Researcher: The target is a bacterial ubiquitin Mut7-C domain-containing protein: MRVQVRLHASLRKYLPPDALDDTVVVELKPGATVADAIAALRIPPNHAKIAVVDGKQSDLEAPLEEGQQLSLFPPLAGGC
The starting antibody Fv, numbered sequentially along each chain, is: VH: EVQLVESGGGLIQPGGSLRLSCVVSGFTVSKKYMSWIRQAPGKGLEWVSVIFTGGTTFYADSVKGRFTISRDSSQNTLYLQMNSLRAEDTAVYYCARDDKALDAWGQGTLVTVSS VL: DIQMTQSPSPLSASVGDRVTITCQASQDISIDLNWYQQKPGKAPKLLIHDADNLHAGVPSRFSGSGSGTDFTFTISSLQPEDIATYYCQQDFAIPFTFGGGTKVEIK

Predicted structure:
């Protein structure tokens, strides 16, 4: 399945050099999760902690579906 | 030429509400991250809020639930709605564009919260 | 929150001196550290982004270095117009916190 991933803030350093609008299409196995997309982009797990899928905040363990738009944000700091 | 101009600051009593505006030119407000940063008199800089290009927002804990960042692309304007104002909210408020970092700032608008 | 500790504060130096300001993060922030200059009565101005990248139009006497938790900002030869307060800021994690600032004065 194919998912559009937009990287925000300090996560933009993980974009390929030819990315448009801070967005990359990621090919994933059926049933893959948000965490699988993060790993596929080689983003360290401690750097991408907030996910928005099709405009709704999502858990990192949530499964993705074909054609969804995933936005990733840096973590909330400070242990809360 | 990039310009950011804040307005809407003033004197307000505790518990009051105020809306700050930041009119931008030289870029489209919705195509860059936009932030509010404040500076209490004689103090350092404090990050307040950000709105990302997709519309997702985040807030400092000290203002969560009281402040709302928003924008209007048709007027190329960023807003900060401030409710339930407290004396500790007294500061100069800057709007800023985030392009790799906060690379363009307005002149600031003073908000004074005092009885 | 990631705490950003700047030192020294304040700092007095002579024109022509090499000035060094440090910024320490309470956790690893990779290279996600920016430096700003603020002159009295003015808005801050970006000098350096991502630890060591000089922003366009910034004089080459300004530089930055570091990664992880320890970062350094340097003015190679202090000029009279460099009297200002300097702030570091991390943008690794939300909230994007600033250091307390370092006021640079001519002695």
């Amino acid at each position: 399945m194919r998912v559009q991933v937009r990287l925000h803030a300090s996560l933009r350093k993980y974009l390929p050099p030819d990315a448009l609008d801070d967005t990359v299409v990621v090919e994933l196995k059926p049933g893959a999760t948000v965490a699988d997309a993060i790993a596929a982009l080689r983003i360290p797990p401690n750097h991408a902690k907030i996910a928005v899928v099709d405009g709704k905040q999502s858990d990192l363990e949530a499964p993705l579906e074909e054609g969804q738009q995933l936005s990733l944000f840096p973590p909330l700091a400070g242990g809360c | 030429e990039v310009q950011l101009v804040e307005s809407g600051g003033g004197l307000i009593q505790p518990g009051g509400s105020l809306r700050l505006s930041c009119v931008v030119s030289g870029f489209t407000v919705s195509k860059k991250y936009m932030s509010w940063i404040r500076q209490a008199p004689g103090k350092g800089l404090e990050w307040v809020s950000v709105i990302f290009t997709g519309g997702t927002t985040f807030y400092a804990d000290s203002v969560k639930g009281r402040f709302t960042i928003s924008r209007d692309s048709s007027q190329n304007t960023l807003y900060l709605q401030m409710n339930s104002l407290r004396a500790e909210d007294t500061a100069v408020y800057y709007c800023a564009r985030d392009d790799k970092a906060l690379d363009a700032w307005g002149q600031g608008t003073l908000v004074t919260v005092s009885s | 929150d990631i705490q950003m500790t700047q030192s020294p504060s304040p700092l007095s130096a002579s024109v022509g001196d090499r000035v060094t300001i440090t910024c320490q993060a309470s956790q690893d922030i990779s290279i996600d550290l920016n430096w700003y200059q603020q002159k009295p009565g003015k808005a801050p101005k970006l000098l350096i982004h991502d630890a060591d990248n000089l922003h366009a139009g910034v004089p080459s006497r300004f530089s930055g270095s570091g990664s992880g938790t320890d970062f350094t900002f340097t003015i190679s030869s202090l000029q009279p117009e460099d009297i200002a307060t300097y702030y570091c800021q991390q943008d690794f994690a939300i909230p994007f916190t600033f250091g307390g600032g370092t006021k640079v004065e001519i002695k």

Modeller: All structures and outcomes here are computed rather than measured, and real binding may differ.

Researcher: What does H:Thr53Ser/L:Phe92His do?

Modeller: It ranks worse than the starting design, our baseline. Originally, H:Thr53 in CDR-H2 hydrogen-bonds to target Arg6, while L:Phe92 in CDR-L3 rests against target His47 and bonds through its backbone to target Ser10. The variant has no reliable placement, so its contacts cannot be read.

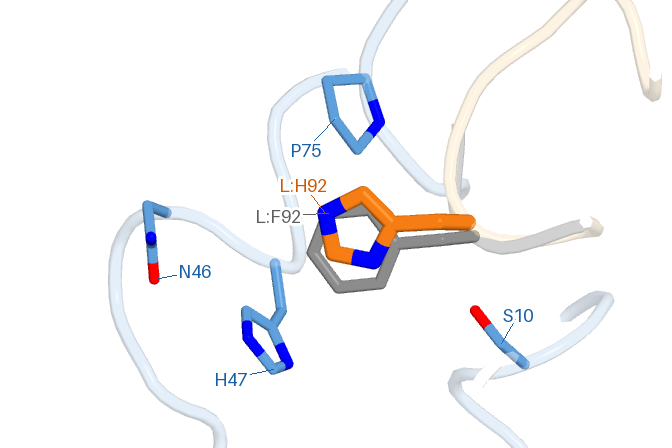
L:Phe92His near target Ser10 and His47, with the old side chain gray, the new one orange and target residues blue. Each close-up shows one of several predicted models, with close polar atoms joined by dashes; the text counts only contacts that most of the models share.

Researcher: And H:Thr53Ser alone?

Modeller: It is predicted to be deleterious too. Serine keeps the hydroxyl that could reach target Arg6 and lacks only a methyl group, yet the binding geometry is again uncertain, leaving the cause unclear.

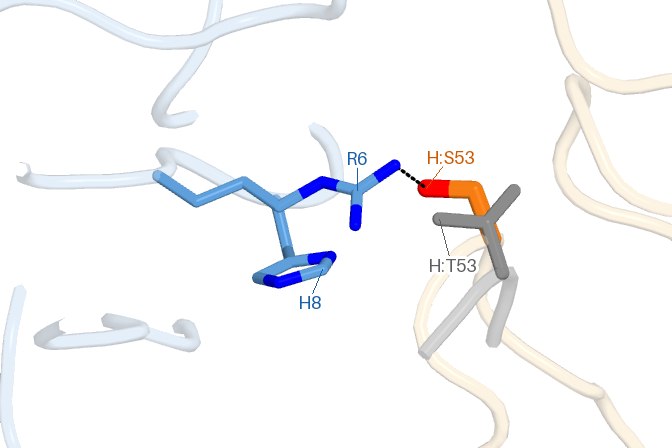
H:Thr53Ser beside target Arg6 and His8.

Researcher: What about L:Ser30Asp, in CDR-L1?

Modeller: It is predicted to be neutral, so the baseline stands. A hydrogen bond to target Lys13 becomes a salt bridge, and the aspartate also touches target His47. However, L:Phe92 loses its backbone bond to target Ser10, which may cancel the gain.

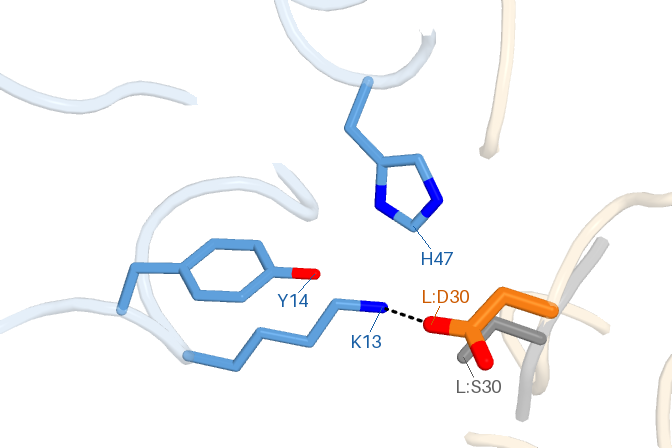
L:Ser30Asp with target Lys13, Tyr14 and His47.

Researcher: How does H:Tyr33Asp fare, in CDR-H1?

Modeller: Predicted affinity increases greatly, making this the baseline. The tyrosine lay against target His8, Ala9 and Arg12, hydrogen-bonding to the first two. Aspartate keeps a bond to His8 and forms a salt bridge with Arg12. Other contacts shift, with L:Asp32 gaining a bond to target Ser10 and L:Ser30 losing its bond to target Lys13, but pairing the arginine's positive charge is the likeliest benefit.

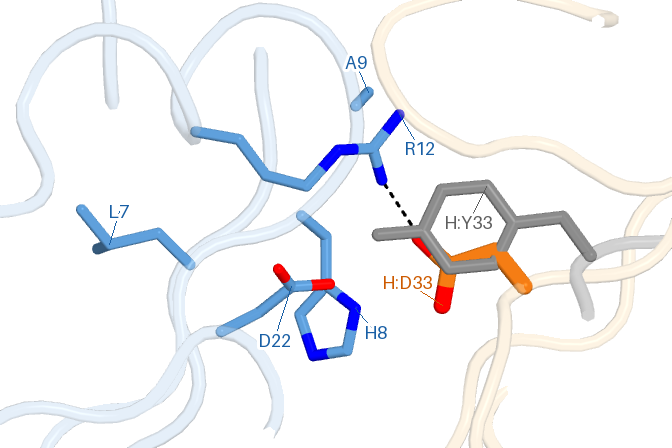
H:Tyr33Asp among target His8, Ala9 and Arg12.

Researcher: What happens with H:Asp33Lys/L:Asp91Trp/L:Phe92Tyr/L:Ile94Lys?

Modeller: It ranks far worse, and no dependable complex emerges. Lysine puts a positive charge where H:Asp33 paired with target Arg12. In CDR-L3, bulky tryptophan replaces a residue whose backbone bonds to target Ser10, the ring beside target His47 gains a hydroxyl, and a charge replaces the isoleucine against target Leu76. Several of these could hurt, and their effects cannot be separated.

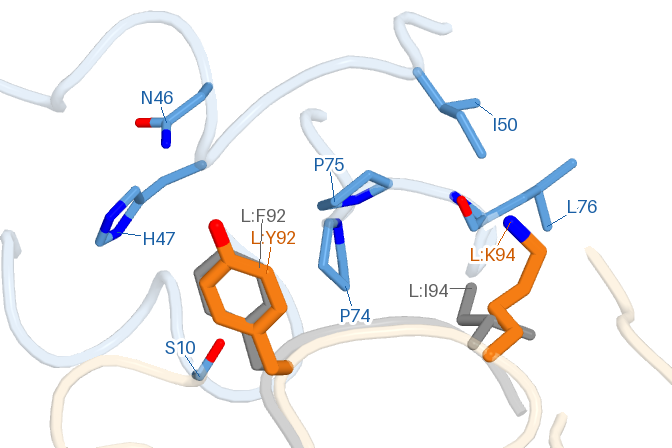
L:Phe92Tyr and L:Ile94Lys, laid onto the earlier design's pose, near target His47, Pro74, Pro75 and Leu76.

Researcher: What of L:Ala93Met?

Modeller: Predicted affinity is essentially unchanged, and alanine stays. Both residues lie against target Pro75 and Ala77, so the longer side chain finds no new partner.

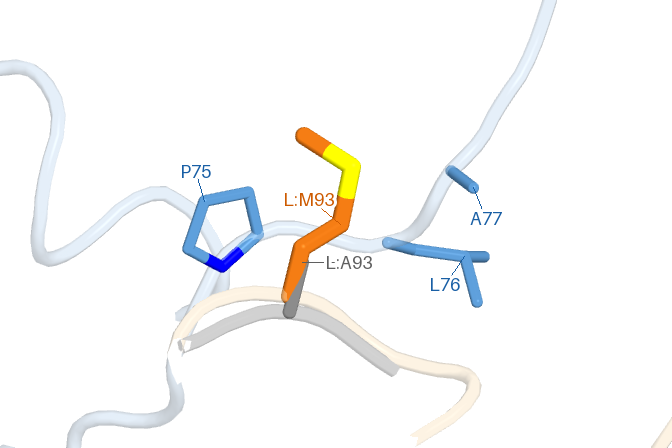
L:Ala93Met alongside target Pro75, Leu76 and Ala77.

Researcher: How about H:Asp99Ser, in CDR-H3?

Modeller: It is computed to be favorable and joins the baseline. Aspartate only grazed target Arg12, whereas serine hydrogen-bonds to it through the backbone. H:Asp33 also gains a bond to the backbone of target Ala9. The small residue may let the loop settle closer, which would matter more than a charge that was not forming a salt bridge.

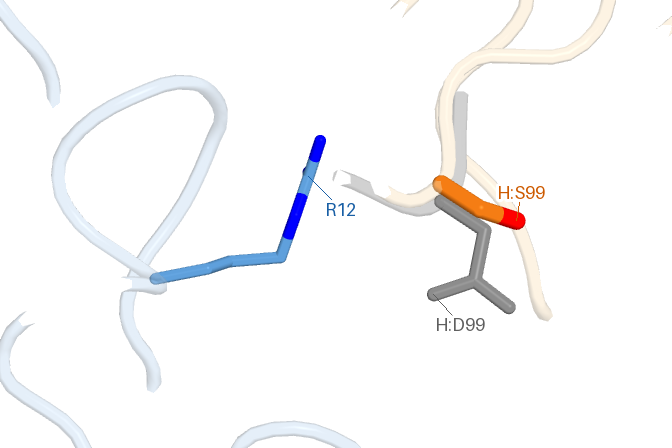
H:Asp99Ser next to target Arg12.

Researcher: What comes of H:Thr56Met/L:Phe92His?

Modeller: The pair is predicted to bind better, and both are kept. In CDR-H2, threonine touched only target Phe73, while methionine spreads over target Ile50, Val52 and Phe73, a hydrophobic patch suited to a long, flexible side chain. L:His92 maintains the contact with target His47. Elsewhere, L:Asp91 and L:Phe96 gain packing on target Ser10 and Ala9 respectively, though H:Asp33 loses its Ala9 bond. The methionine is a plausible contributor, but this round isolates neither substitution.

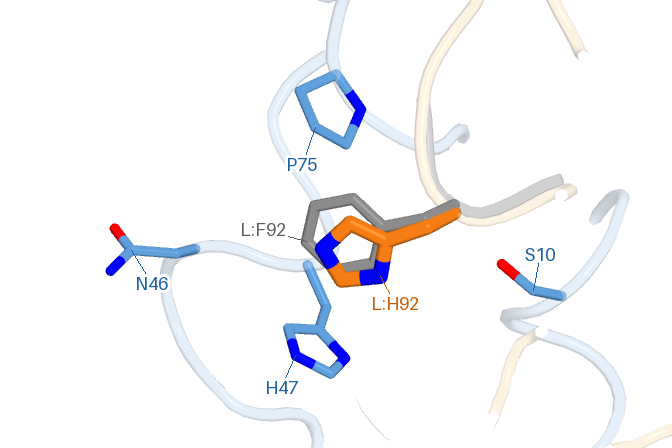
L:Phe92His with target Ser10, Asn46, His47 and Pro75.

Researcher: And the reversal, H:Ser99Asp?

Modeller: Predicted affinity decreases, so serine remains. The backbone bond to target Arg12 disappears and aspartate again makes only glancing contact, supporting the preference for serine in a second background.

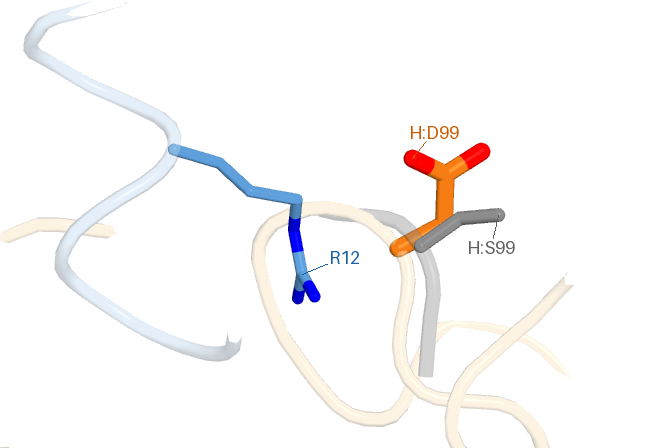
H:Ser99Asp near target Arg12.

Researcher: What does H:Asp33Thr/H:Phe52Leu/H:Asp98Ile/H:Ala101Tyr give?

Modeller: It is computed to be strongly unfavorable, with no trustworthy placement. Both H:Asp33 and H:Asp98 formed salt bridges with target Arg12, which uncharged replacements cannot do. The ring against target His8 and Phe73 also goes, and a large tyrosine replaces an alanine at the fringe of Arg12. Losing the charges probably matters, but blame cannot be apportioned.

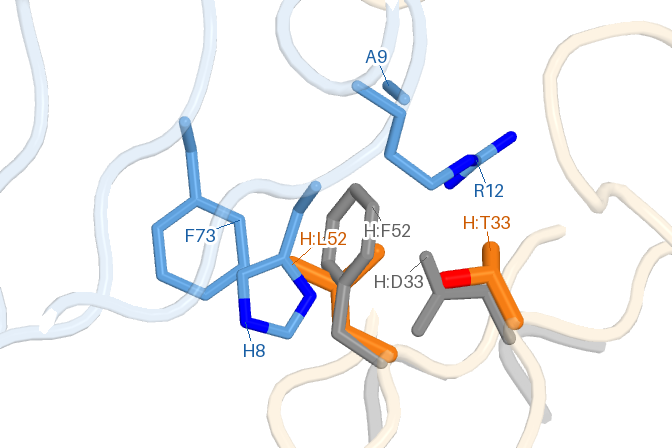
H:Phe52Leu and H:Asp33Thr with target His8, Ala9, Arg12 and Phe73.

Researcher: How does L:Asp50Glu do, in CDR-L2?

Modeller: It ranks about the same and is not adopted. Glutamate still lies against target Lys13 but lacks aspartate's salt bridge, and H:Thr53 loses its bond to target Arg6. Neither bond seems decisive here.

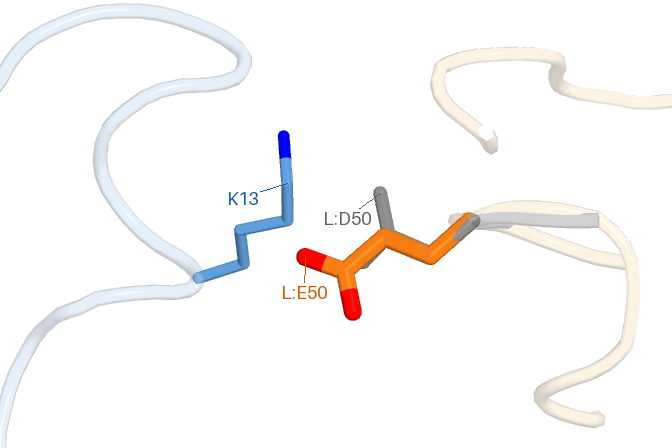
L:Asp50Glu beside target Lys13.

Researcher: What about H:Phe52Leu by itself?

Modeller: It is predicted to bind far worse. Leucine touches the same target residues, His8 and Phe73, so the contacts alone do not explain the drop. A flat aromatic ring presumably fits against those two rings better than a branched aliphatic group does.

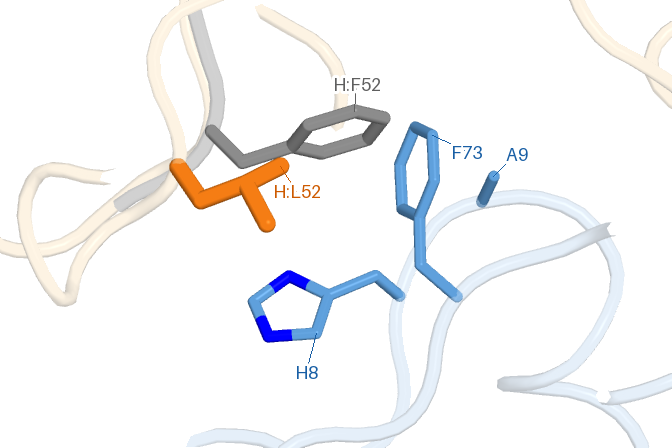
H:Phe52Leu with target His8, Ala9 and Phe73.

Researcher: And H:Ser99Phe?

Modeller: This one ranks worse. Phenylalanine loses serine's backbone bond and scarcely reaches target Arg12, although H:Asp98 picks up a backbone bond to it. As with aspartate, a larger side chain may keep this position from approaching closely.

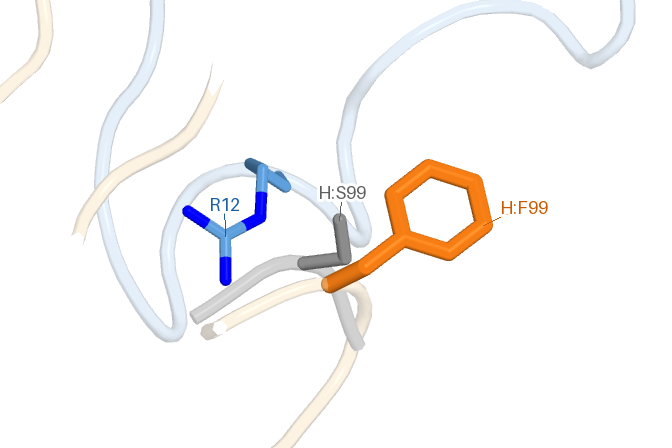
H:Ser99Phe near target Arg12.

Researcher: What is the effect of L:His92Thr?

Modeller: It is predicted to be deleterious. Histidine leaned on target His47, whereas threonine merely brushes target Ser10, Pro74 and Pro75. Phenylalanine also reached His47, suggesting that a ring supplies the necessary length and surface.

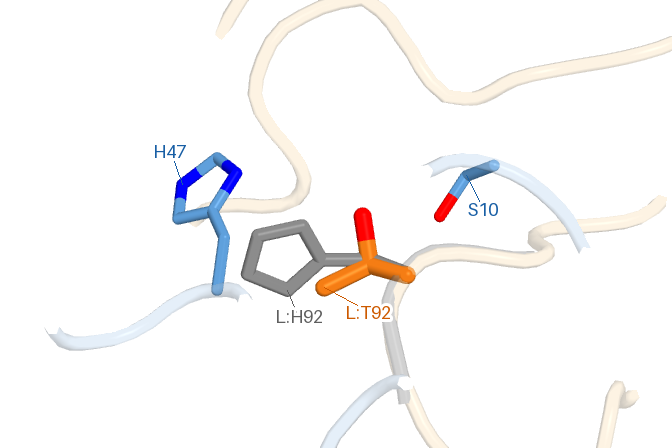
L:His92Thr with target Ser10 and His47.

Researcher: How about L:Asp32Thr, in CDR-L1?

Modeller: Predicted affinity decreases sharply. Threonine still touches target Ser10 but cannot make the salt bridge to target Lys13, and L:Asp91 loses its packing on Ser10. This appears to be a much more important partner for the lysine than L:Asp50.

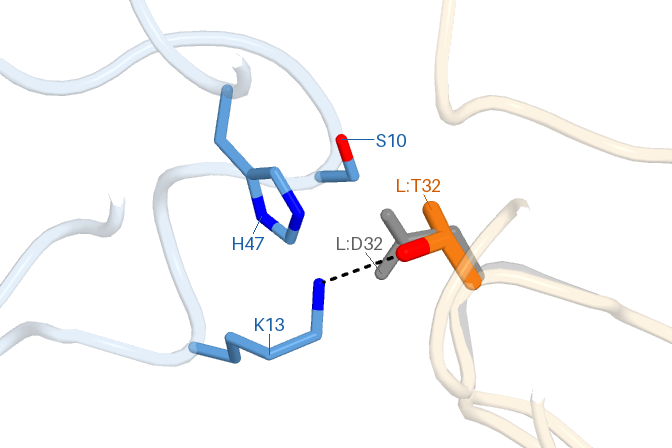
L:Asp32Thr among target Ser10, Lys13 and His47.

Researcher: What happens with H:Asp33Glu/L:His92Tyr/L:Ala93Lys/L:Ile94Leu?

Modeller: The combination is computed to be unfavorable, so the baseline holds. Glutamate keeps the salt bridge with target Arg12, but trades the His8 hydrogen bond for one to the Ala9 backbone and comes near the like charge of target Asp22. Tyrosine retains the target His47 contact and adds a backbone bond, while lysine loses the contact with target Ala77. Leucine preserves the packing on target Leu76 and the backbone bonds to Pro75 and Ala77. Repulsion from Asp22 may contribute, though no single cause is established.

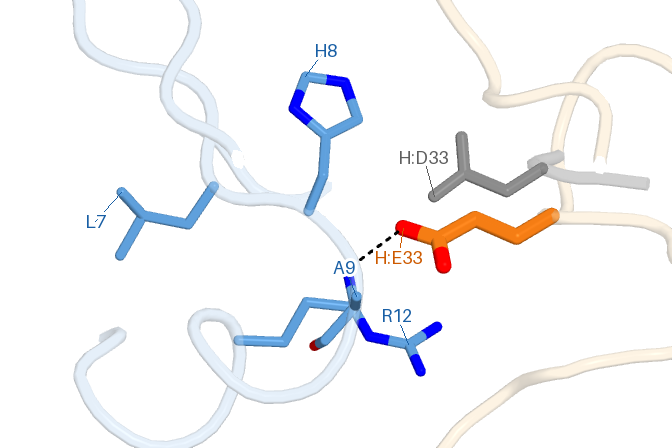
H:Asp33Glu with target His8, Ala9 and Arg12.

Researcher: And H:Thr53Ser/L:Ser30Asp/L:Leu33Val/L:Asp50Glu?

Modeller: Together they are predicted to be beneficial, and all enter the baseline. H:Ser53 keeps the hydrogen bond to target Arg6. L:Asp30 forms a salt bridge with target Lys13 and packs against target His47, which serine hardly reached. L:Glu50 touches Lys13 without the former salt bridge, and L:33 has no consistent target contact as leucine or valine. Individually, in earlier backgrounds, H:Thr53Ser ranks worse and L:Ser30Asp and L:Asp50Glu are neutral. The gain may therefore depend on context or on an indirect effect of the valine.

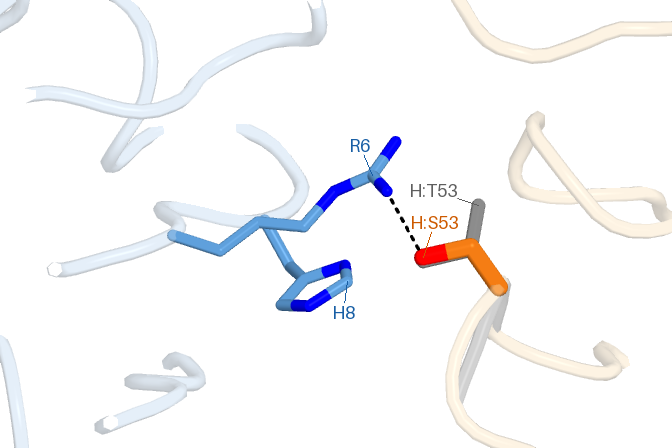
H:Thr53Ser next to target Arg6 and His8.

Researcher: What does L:Asp30Pro do?

Modeller: It is predicted to bind worse, so aspartate stays. Proline gives up both the salt bridge to target Lys13 and the packing on target His47, and its rigid backbone may also constrain the loop.

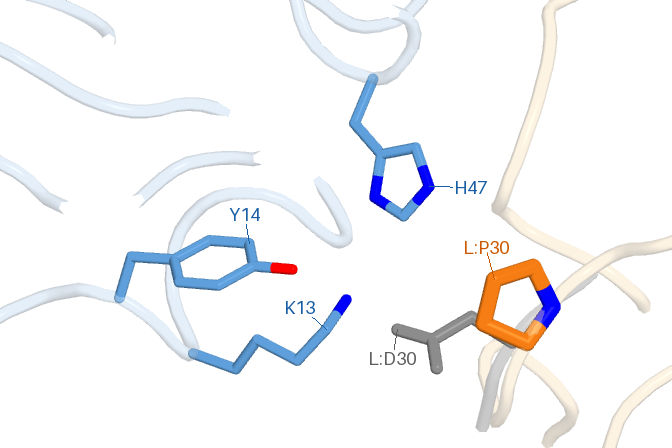
L:Asp30Pro near target Lys13, Tyr14 and His47.

Researcher: Which design ranks best overall?

Modeller: The one carrying H:Tyr33Asp/H:Thr53Ser/H:Thr56Met/H:Asp99Ser and L:Ser30Asp/L:Leu33Val/L:Asp50Glu/L:Phe92His. It ranks far better than the start, and its interface is predicted with confidence.
Its sequences are: VH: EVQLVESGGGLIQPGGSLRLSCVVSGFTVSKKDMSWIRQAPGKGLEWVSVIFSGGMTFYADSVKGRFTISRDSSQNTLYLQMNSLRAEDTAVYYCARDSKALDAWGQGTLVTVSS VL: DIQMTQSPSPLSASVGDRVTITCQASQDIDIDVNWYQQKPGKAPKLLIHEADNLHAGVPSRFSGSGSGTDFTFTISSLQPEDIATYYCQQDHAIPFTFGGGTKVEIK

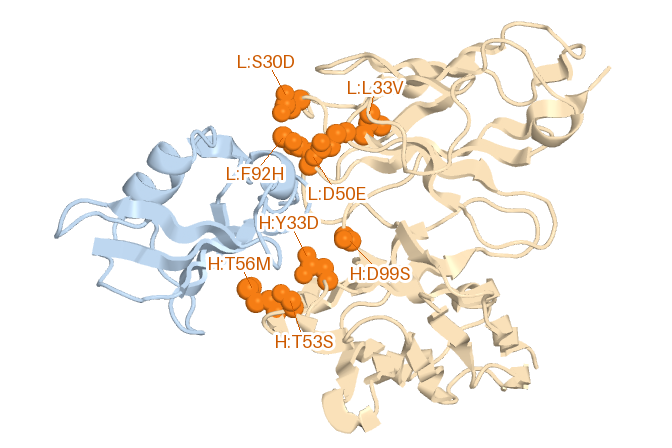
The whole final complex, with the target pale blue, the binder pale orange and side chains that differ from the start as orange spheres.

Researcher: So what does this target want from a binder?

Modeller: The predictions favor well-placed acids around two positive residues on a target helix. Arg12 pairs with aspartates at H:33 and H:98, helped by the backbone of a small serine at H:99. Lys13 pairs with aspartates at L:32 and L:30, with L:32 especially sensitive to replacement.

On the target's strands, they favor an aromatic ring at H:52 against His8 and Phe73. H:Met56 and H:Phe58 cover the hydrophobic surface around Ile50, and a hydroxyl at H:53 meets Arg6. In CDR-L3, a ring at L:92 suits target His47, while L:Ile94 lies against target Leu76 and bonds backbone to backbone with Pro75 and Ala77.

They argue against removing the acid at L:32, leucine at H:52, aspartate or phenylalanine at H:99, threonine at L:92 and proline at L:30. Lysine, threonine and glutamate at H:33 also look unpromising, though each appears only alongside other substitutions.